The target is the outer-membrane lipoprotein carrier protein of Helicobacter pylori: KSPPTLSKEEEVLQHLQSFSAHFKQVLKNEKPLVYYGVLKAKAPNWALWVYEKPLKKEIYMNDKEVVIYEPNLFQATITPLKDKTDFFTILKRLKKQDDGSFKTTINKTTYRLVFKDGKPFSLEFKDGMNNLVTITFSQAEINPTIADEIFVFKPKDENIDIVRQ

The starting binder is a nanobody (VHH): DVQLVESGGGLVQPGGSLRLSCAASGFTFRRYSMGWFRQAPGKEREFIGAISASDGITYYAVSEKGRFTISRDNSKNTLYLQMNSLRPEDTAVYYCAARPGDLVPPFYFPKIYWGQGTLVTVSS

Structure prediction before any mutation:
């Protein structure tokens, strides 16, 4: 392990096994787009993003694929997870900066994490259209117990289209 | 197979207007988000804007242009770009793009399907 003493925040990142938080996602553009939801993530690379407002959607991420379920469209899209760019992969690669923030670059995208009160607070990056995305966490829980089955997409309505890419 | 065919490009004088169309086939049009990009010579492909599948919300790039309007007609499987007050810097190949579902997953996008492009030349 690193010979220097780790900061409190570095210890959190190194030992993080699960994470739960409410989130606010802002996409900066001509008019900002704002989304709210709940994130649950579990090591090594599972994540479930549940968007609640303004539109409902669920994004299931695992080792093999991303499932994007959009009930208002009666559709689920399944696409390969080529680069394994998920919540935990980003967090595990972060390096502490002089200003106390944490950064990493994966596939030409730079992710910047800021801690508040010893917990992940905000995550910033530019999306594939070069727009700034800021995700702010609230009610964050470090290493909560999270059931494995929530990360498995189970369509409840047989009327949905499955689009596999 | 997904096919996107752009049309409506051409030569236009500065200050003029042009309407681009993109005819789509090979997918359930109303369930896909559609968008426009452009690429000027020697430049990277630039996002112009998109229109969401589920609620029709339009979303435009941060560039401060109120000159472009994106719309779609689901009965004709067609996406449109209305361009007004054109300037020479708008000269580019304009591309139609499509992807399943809505626009904004946090870390990953489904595959984007691309048209072949239509050239717009704004010349004085």
């Amino acid at each position: 392990k690193s010979p220097p003493t780790l900061s409190k925040e570095e210890e959190v990142l190194q030992h993080l096994q699960s994470f739960s938080a409410h989130f606010k996602q802002v996409l900066k553009n001509e008019k900002p787009l704002v989304y709210y939801g709940v994130l649950k993530a579990k090591a090594p690379n599972w994540a479930l993003w549940v968007y609640e407002k303004p539109l409902k959607k669920e994004i299931y991420m695992n080792d093999k694929e991303v499932v994007i379920y959009e009930p208002n469209l009666f559709q689920a899209t399944i696409t390969p997870l080529k680069d394994k760019t998920d919540f935990f992969t980003i967090l595990k690669r972060l390096k502490k900066q002089d200003d106390g923030s944490f950064k990493t670059t994966i596939n030409k995208t730079t992710y910047r994490l800021v801690f508040k009160d010893g917990k992940p607070f905000s995550l910033e990056f530019k999306d594939g259209m070069n727009n700034l995305v800021t995700i702010t966490f609230s009610q964050a829980e470090i290493n909560p117990t999270i059931a494995d089955e929530i990360f498995v997409f189970k369509p409840k309505d047989e009327n949905i289209d499955i689009v596999r890419q | 197979d997904v096919q996107l065919v752009e049309s409506g490009g051409g030569l236009v004088q500065p200050g003029g207007s042009l309407r681009l169309s993109c005819a789509a086939s090979g997918f359930t049009f109303r369930r896909y988000s559609m968008g426009w990009f452009r690429q000027a010579p020697g430049k990277e492909r630039e996002f112009i804007g998109a229109i969401s599948a589920s609620d029709g919300i339009t979303y435009y790039a941060v560039s401060e242009k109120g000159r472009f309007t994106i719309s779609r007609d689901n009965s004709k499987n067609t996406l449109y770009l209305q361009m007004n007050s054109l300037r020479p810097e708008d000269t580019a190949v304009y591309y139609c793009a499509a992807r399943p579902g809505d626009l904004v997953p946090p870390f990953y996008f489904p595959k984007i399907y691309w048209g072949q492009g239509t050239l717009v030349t704004v010349s004085s």

The site centres on a hydrophobic surface, mostly of strands, that includes target Trp49, Ile59, Ile90 and Phe125, with charged Lys57 and Glu70 nearby. The binder's CDR3 covers this surface, while CDR1 and CDR2 meet the target around its Leu73. Numbering is sequential along each chain and follows no antibody scheme. All structures and binding effects here are computed, not measured. Each trial is compared with the reference, the best design so far.

Trial 1, P106V in CDR3, is predicted to be helpful. Valine rests on target Trp49, Tyr51 and Ile59 just as proline does, and binder Lys111 now packs against target Gln165. Such similar contacts do not readily explain the gain. This design becomes the reference.

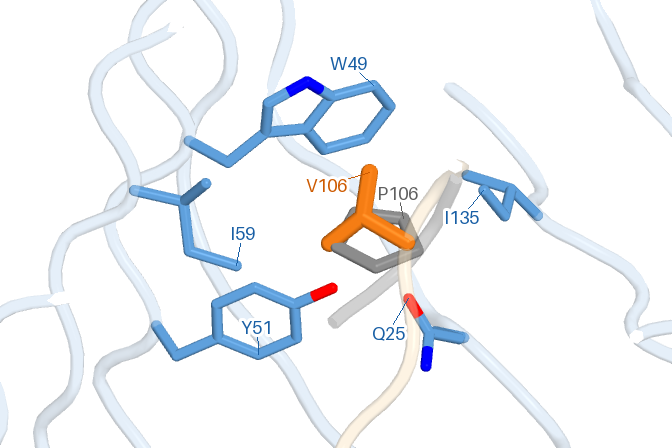
P106V is shown with the old side chain gray, the new one orange, and target residues including Trp49, Tyr51 and Ile59 blue. Here and below, any dashes link polar atoms that lie close in one sampled model; a bond that most other predictions lack is treated as absent in the text.

Trial 2, F107I, leaves predicted binding about unchanged. Isoleucine keeps most of the ring's hydrophobic partners, trades target Leu123 for Asp86 and Phe87, and adds a backbone hydrogen bond to target Tyr111. The pocket seems to accept an aliphatic group, but the reference keeps Phe107.

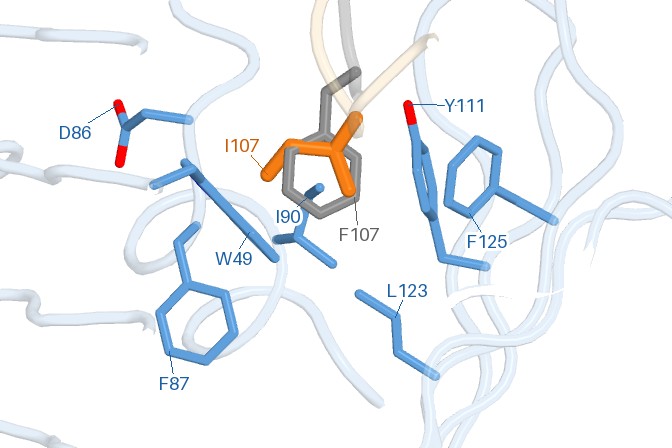
F107I is shown among target Trp49, Phe87, Ile90, Tyr111 and Phe125.

Trial 3, L103I+Y108F+F109S, is predicted to be harmless, with no gain. Binder Ile103 makes a backbone hydrogen bond to target Lys57. Lacking the hydroxyl, binder Phe108 gives up a bond to target Pro80 and lies on target Ile59, Met61 and Val66. Binder Ser109 loses the old ring's contact with target Asp127. These effects may offset one another, and none of the changes is kept.

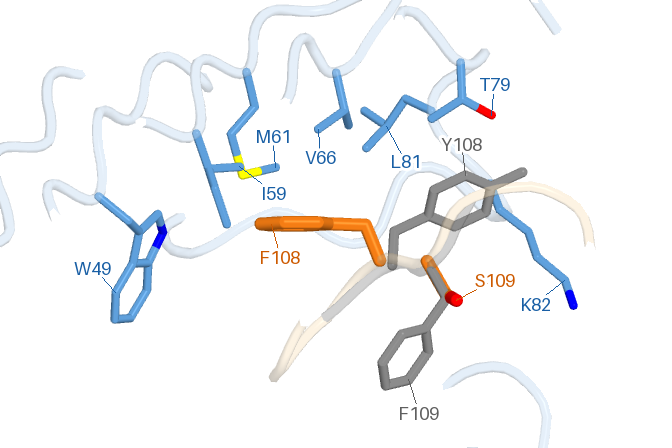
Y108F+F109S appears with target Ile59, Met61, Val66 and Thr79.

In trial 4, P110T, predicted affinity falls. Threonine still touches target Ile68 and Thr77, but the binder shifts, and its Phe107 parts from target Trp49. Proline restricts the backbone, so it may hold the loop in a useful shape. The reference stands.

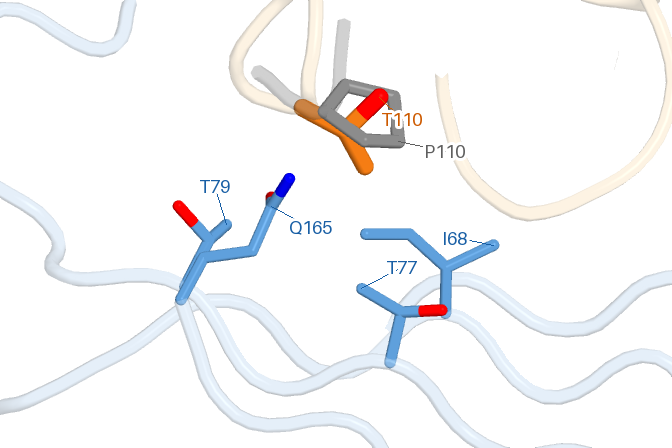
P110T is drawn beside target Ile68 and Thr77.

Trial 5, D102Q, underperforms in silico. The aspartate forms a salt bridge with target Lys57 while lying near the like charge of target Glu70. Glutamine hydrogen-bonds to both but cannot form the bridge. The ion pair may be worth more than relief from the repulsion, and binder Asp102 stays.

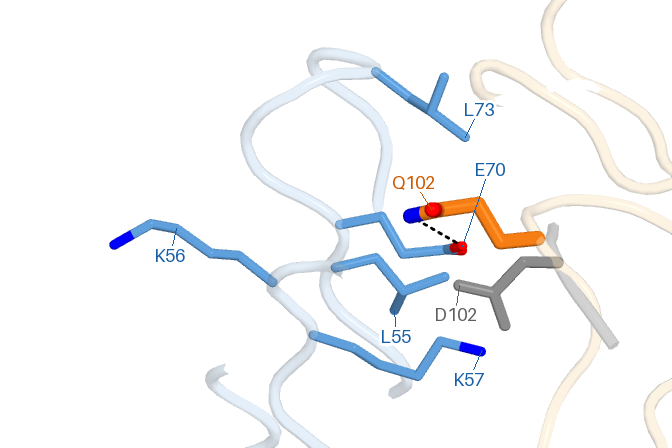
D102Q is shown with target Leu55, Lys57 and Glu70.

With V106F in trial 6, predicted affinity holds about level. The ring keeps target Trp49 and Ile59 and exchanges Tyr51 for Met61. Extra bulk seems only to redistribute hydrophobic contact, so the reference is retained.

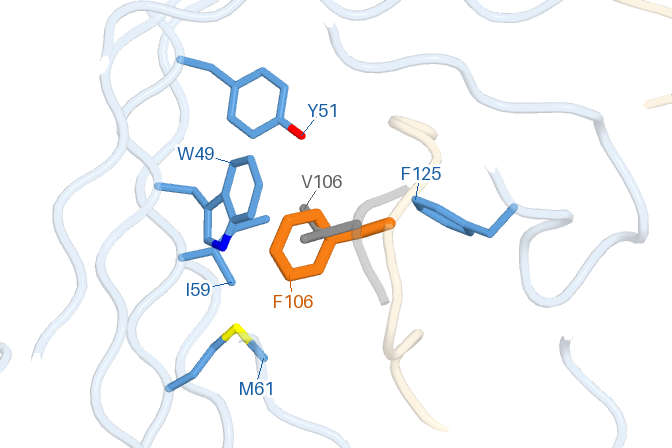
V106F appears among target Trp49, Tyr51, Ile59 and Met61.

Trial 7, R31K+V106P+F109Y, outperforms the reference in silico. In CDR1, Lys31 repeats arginine's hydrogen bonds to target Leu73 and Gln75 and its salt bridge with target Asp161. The restored binder Pro106 has no consistent partner, and Tyr109 only grazes target Lys84, whereas phenylalanine rested on target Asp127. Nearby, binder Tyr108 gains a hydrogen bond to the backbone of target Thr85. This trial cannot apportion the credit, and all three changes are carried forward.

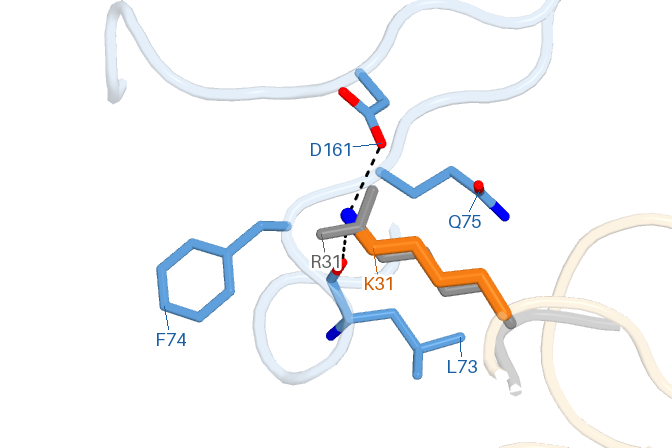
R31K is shown with target Leu73, Phe74, Gln75 and Asp161.

Trial 8, V104Y, is predicted to be harmful. Valine only brushes target Tyr35 and Lys57, while tyrosine packs against these and Tyr51 and hydrogen-bonds to Lys57. However, binder Tyr108 and Tyr113 lose their bonds to target Thr85 and Gln165, respectively. The large ring may gain local contact at the expense of the rest of the loop, and valine stays.

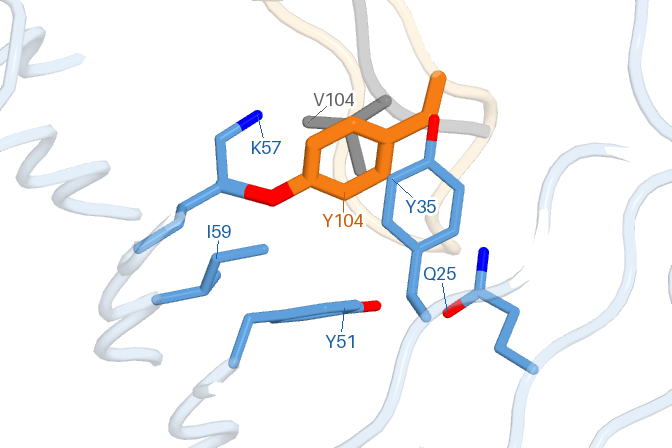
V104Y is drawn with target Tyr35, Tyr51 and Lys57.

In trial 9, Y108I, predicted affinity rises slightly. Isoleucine touches only target Thr85, giving up tyrosine's hydrogen bonds and its packing on target Ile59, Met61 and Asp86. Binder Phe107 and Tyr109 now reach target Met61, so the smaller side chain may leave its neighbours room to settle. Ile108 joins the reference.

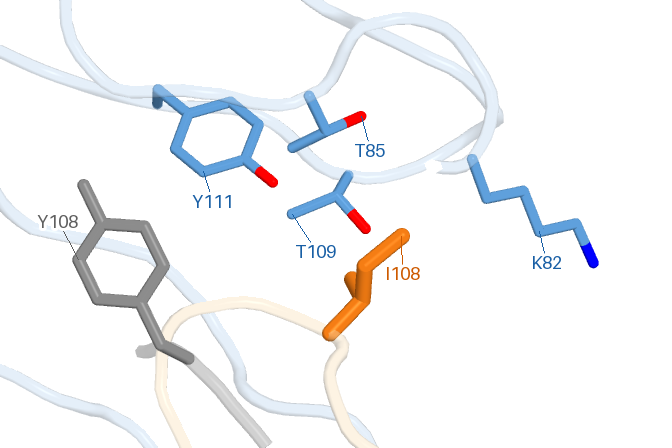
Y108I is shown near target Lys82 and Thr85, with the old binder laid onto the new pose.

Trial 10 applies F107I to this reference, and predicted binding is essentially unchanged. Isoleucine holds target Trp49, Ile90 and Phe125 and adds Thr85, but loses Met61, Phe87, Tyr111 and Leu123. Covering the heart of the pocket appears sufficient. The change is not adopted.

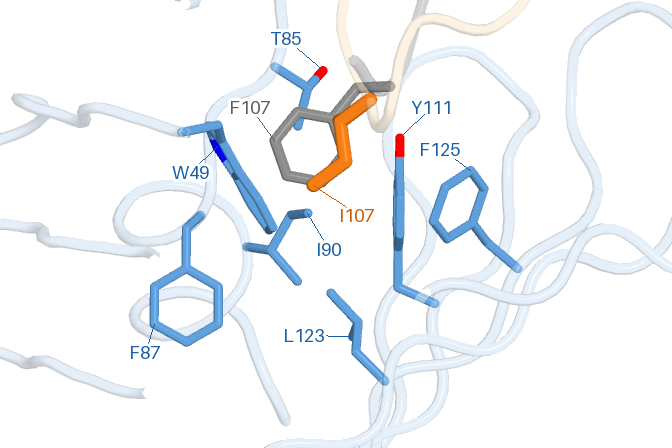
F107I appears with target Trp49, Thr85, Ile90 and Phe125.

Trial 11, P106L, is predicted to be neutral. Proline here lies on target Ile59 and Met61, and leucine on target Trp49, Tyr51 and Ile59. This patch seems to accommodate several nonpolar shapes. Proline remains in the reference.

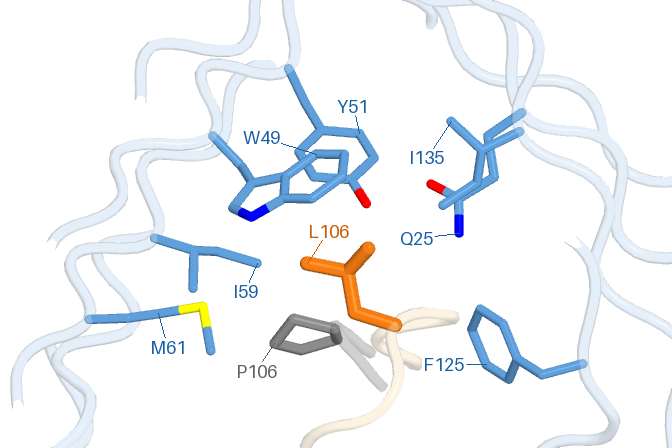
P106L is shown among target Trp49, Tyr51, Ile59 and Met61.

With Y109M in trial 12, predicted binding is slightly reduced. In the reference, binder Tyr109 nestles among target Met61, Val66, Thr79 and Leu81 and hydrogen-bonds to the backbone of target Lys82 and Thr85. Methionine finds no lasting contact, perhaps because it is flexible and lacks the hydroxyl. The penalty is small for so much lost contact, but tyrosine stays.

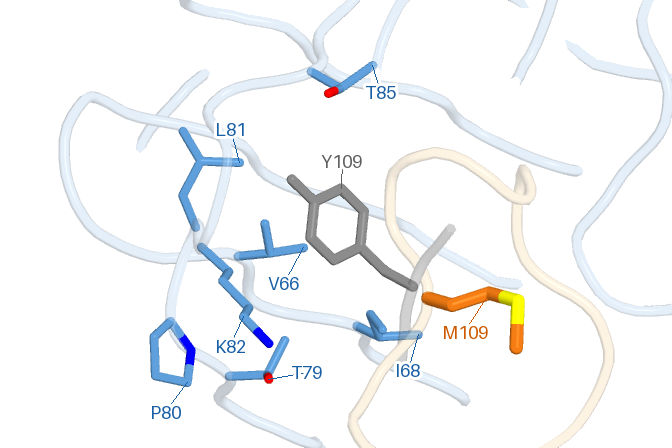
Y109M is drawn with target Val66, Thr79, Leu81, Lys82 and Thr85.

Trial 13, Y109R, underperforms in silico. Arginine leaves tyrosine's niche for a salt bridge with target Asp83 and a hydrogen bond to the backbone of target Asn107, and the binder moves. The new polar contacts apparently cannot replace the ring's fit, and the change is dropped.

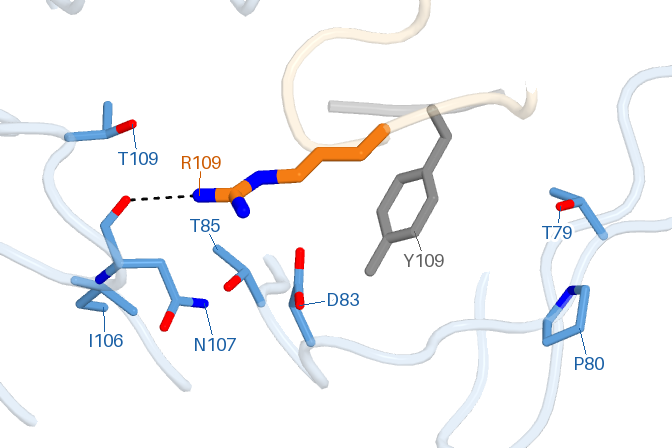
Y109R appears with target Asp83, Thr85 and Asn107.

Trial 14, P110K, lowers predicted affinity. Lysine keeps the contact with target Ile68 and pairs with target Glu70, but also approaches the positive charge of target Lys57. Since uncharged threonine is also unfavorable here, loss of proline's rigidity is the simpler inference. Proline is retained.

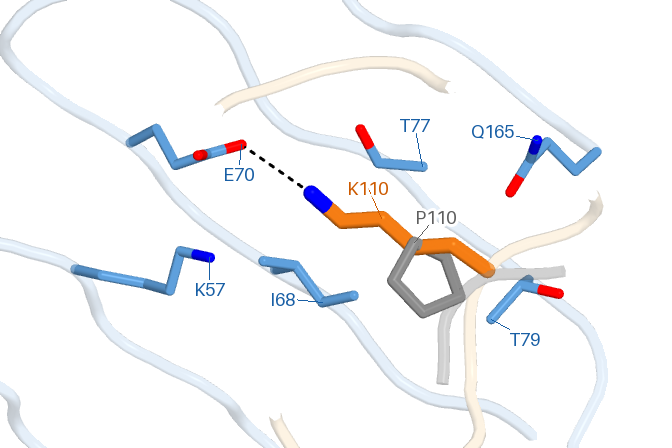
P110K is shown beside target Lys57, Ile68 and Glu70.

Trial 15, Y109K, is predicted to be harmful. Lysine abandons tyrosine's partners to hydrogen-bond with target Asn107 and Thr109. The binder repositions, and its Tyr59 loses packing on target Asn29 and Leu33. As with arginine, a charged chain seems ill suited to a largely nonpolar niche, and the reference stands.

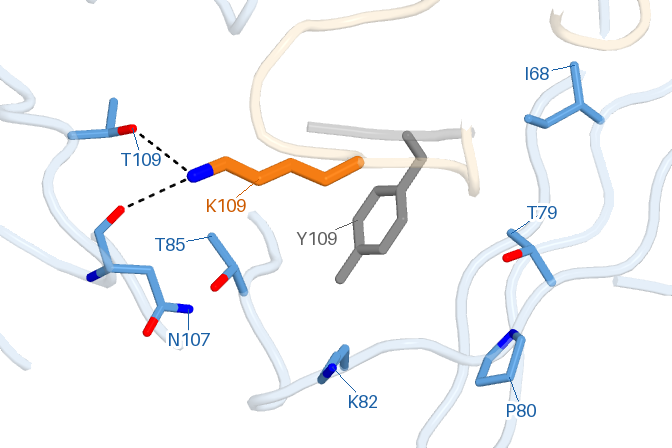
Y109K is drawn with target Lys82, Thr85, Asn107 and Thr109.

In trial 16, L103Y+F107M+I108Y, predicted binding is about the same. Binder Tyr103 reaches target Met129 and Asn131, where leucine only skimmed target Leu33. Binder Met107 retains just target Trp49 and Phe125, while Tyr108 trades target Thr85 for a patch including Val66, Ile68 and Thr79. Gains and losses may balance in the altered pose, and nothing is carried forward.

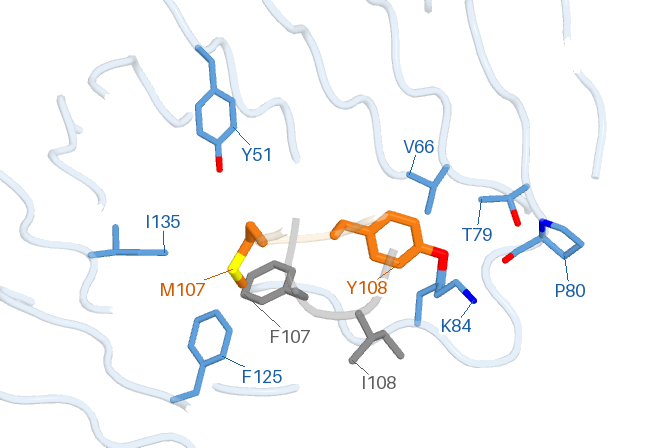
F107M+I108Y appears with target Val66, Thr79, Pro80, Lys84 and Phe125.

With K31R in trial 17, predicted affinity falls sharply. Arginine keeps the salt bridge with target Asp161 and the bonds to target Leu73 and Gln75, but loses lysine's bond to the backbone of target Phe74. Binder Tyr59 also loses its packing on target Leu33 and its bond to target Asn131. Lysine's compact charged tip may fit the backbone carbonyls better, though the contacts hardly explain so large a fall. This isolated reversal suggests that R31K contributes to the gain in trial 7, and lysine stays.

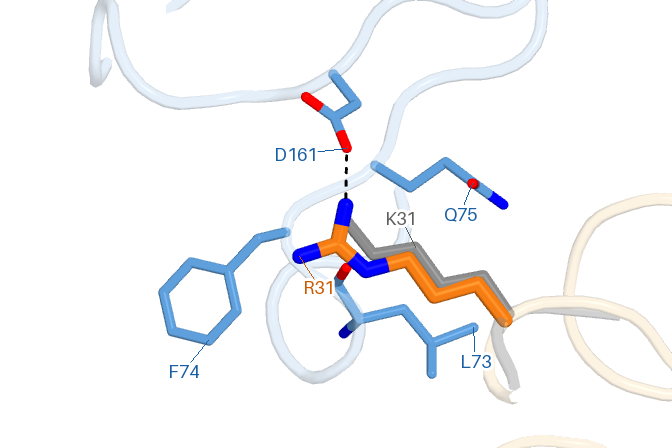
K31R is shown with target Leu73, Phe74, Gln75 and Asp161.

Trial 18, R99N, makes little difference to predicted binding. Arginine leans on target Met129, whereas the shorter asparagine has no stable partner, so that contact appears dispensable. The reference keeps arginine.

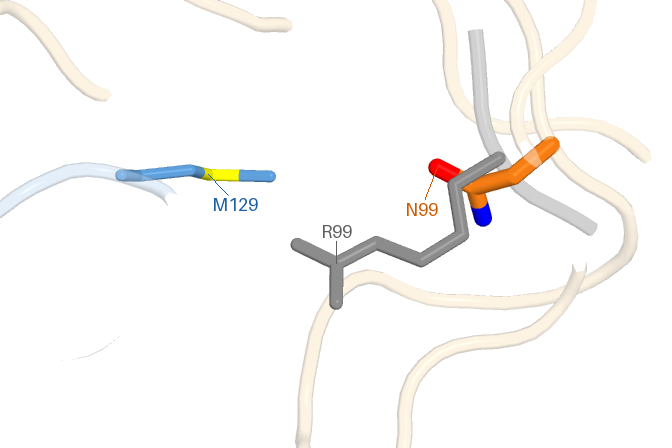
R99N is drawn beside target Met129.

The best design overall comes from trial 9 and differs from the start by R31K+Y108I+F109Y. It far outperforms the start in silico, and its interface is modelled with confidence.

Its sequence is: DVQLVESGGGLVQPGGSLRLSCAASGFTFRKYSMGWFRQAPGKEREFIGAISASDGITYYAVSEKGRFTISRDNSKNTLYLQMNSLRPEDTAVYYCAARPGDLVPPFIYPKIYWGQGTLVTVSS

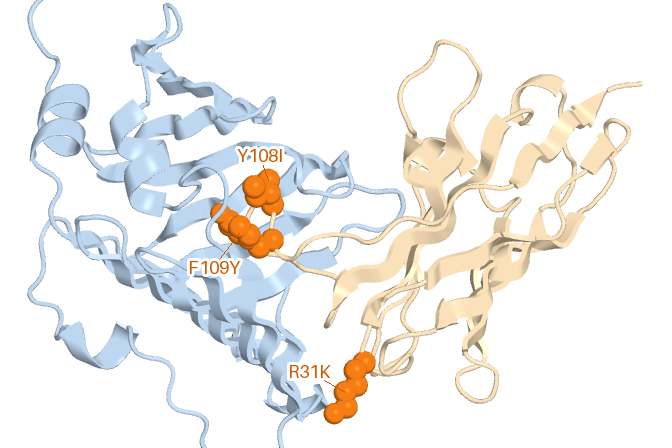
The whole final complex is shown with the target pale blue, the binder pale orange, and side chains that differ from the start as orange spheres.

Against this target, the predictions favor a polar anchor in CDR1 together with a largely hydrophobic CDR3. At binder position 31 they strongly prefer lysine to arginine, placed to bond with the backbone of target Leu73 and Phe74 and to pair with target Asp161. Binder position 107 suits a hydrophobic side chain against target Trp49 and Phe125, with isoleucine serving about as well as phenylalanine, and position 106 accepts several nonpolar residues. Tyrosine is favored at binder position 109, where it can both pack and hydrogen-bond, with isoleucine slightly preferred beside it at 108.

The predictions also favor keeping binder Asp102, the small Val104 and the rigid Pro110. They argue against a positive charge at binder position 109, a bulky tyrosine at 104, and accepting a new local contact without checking what the rest of the interface gives up.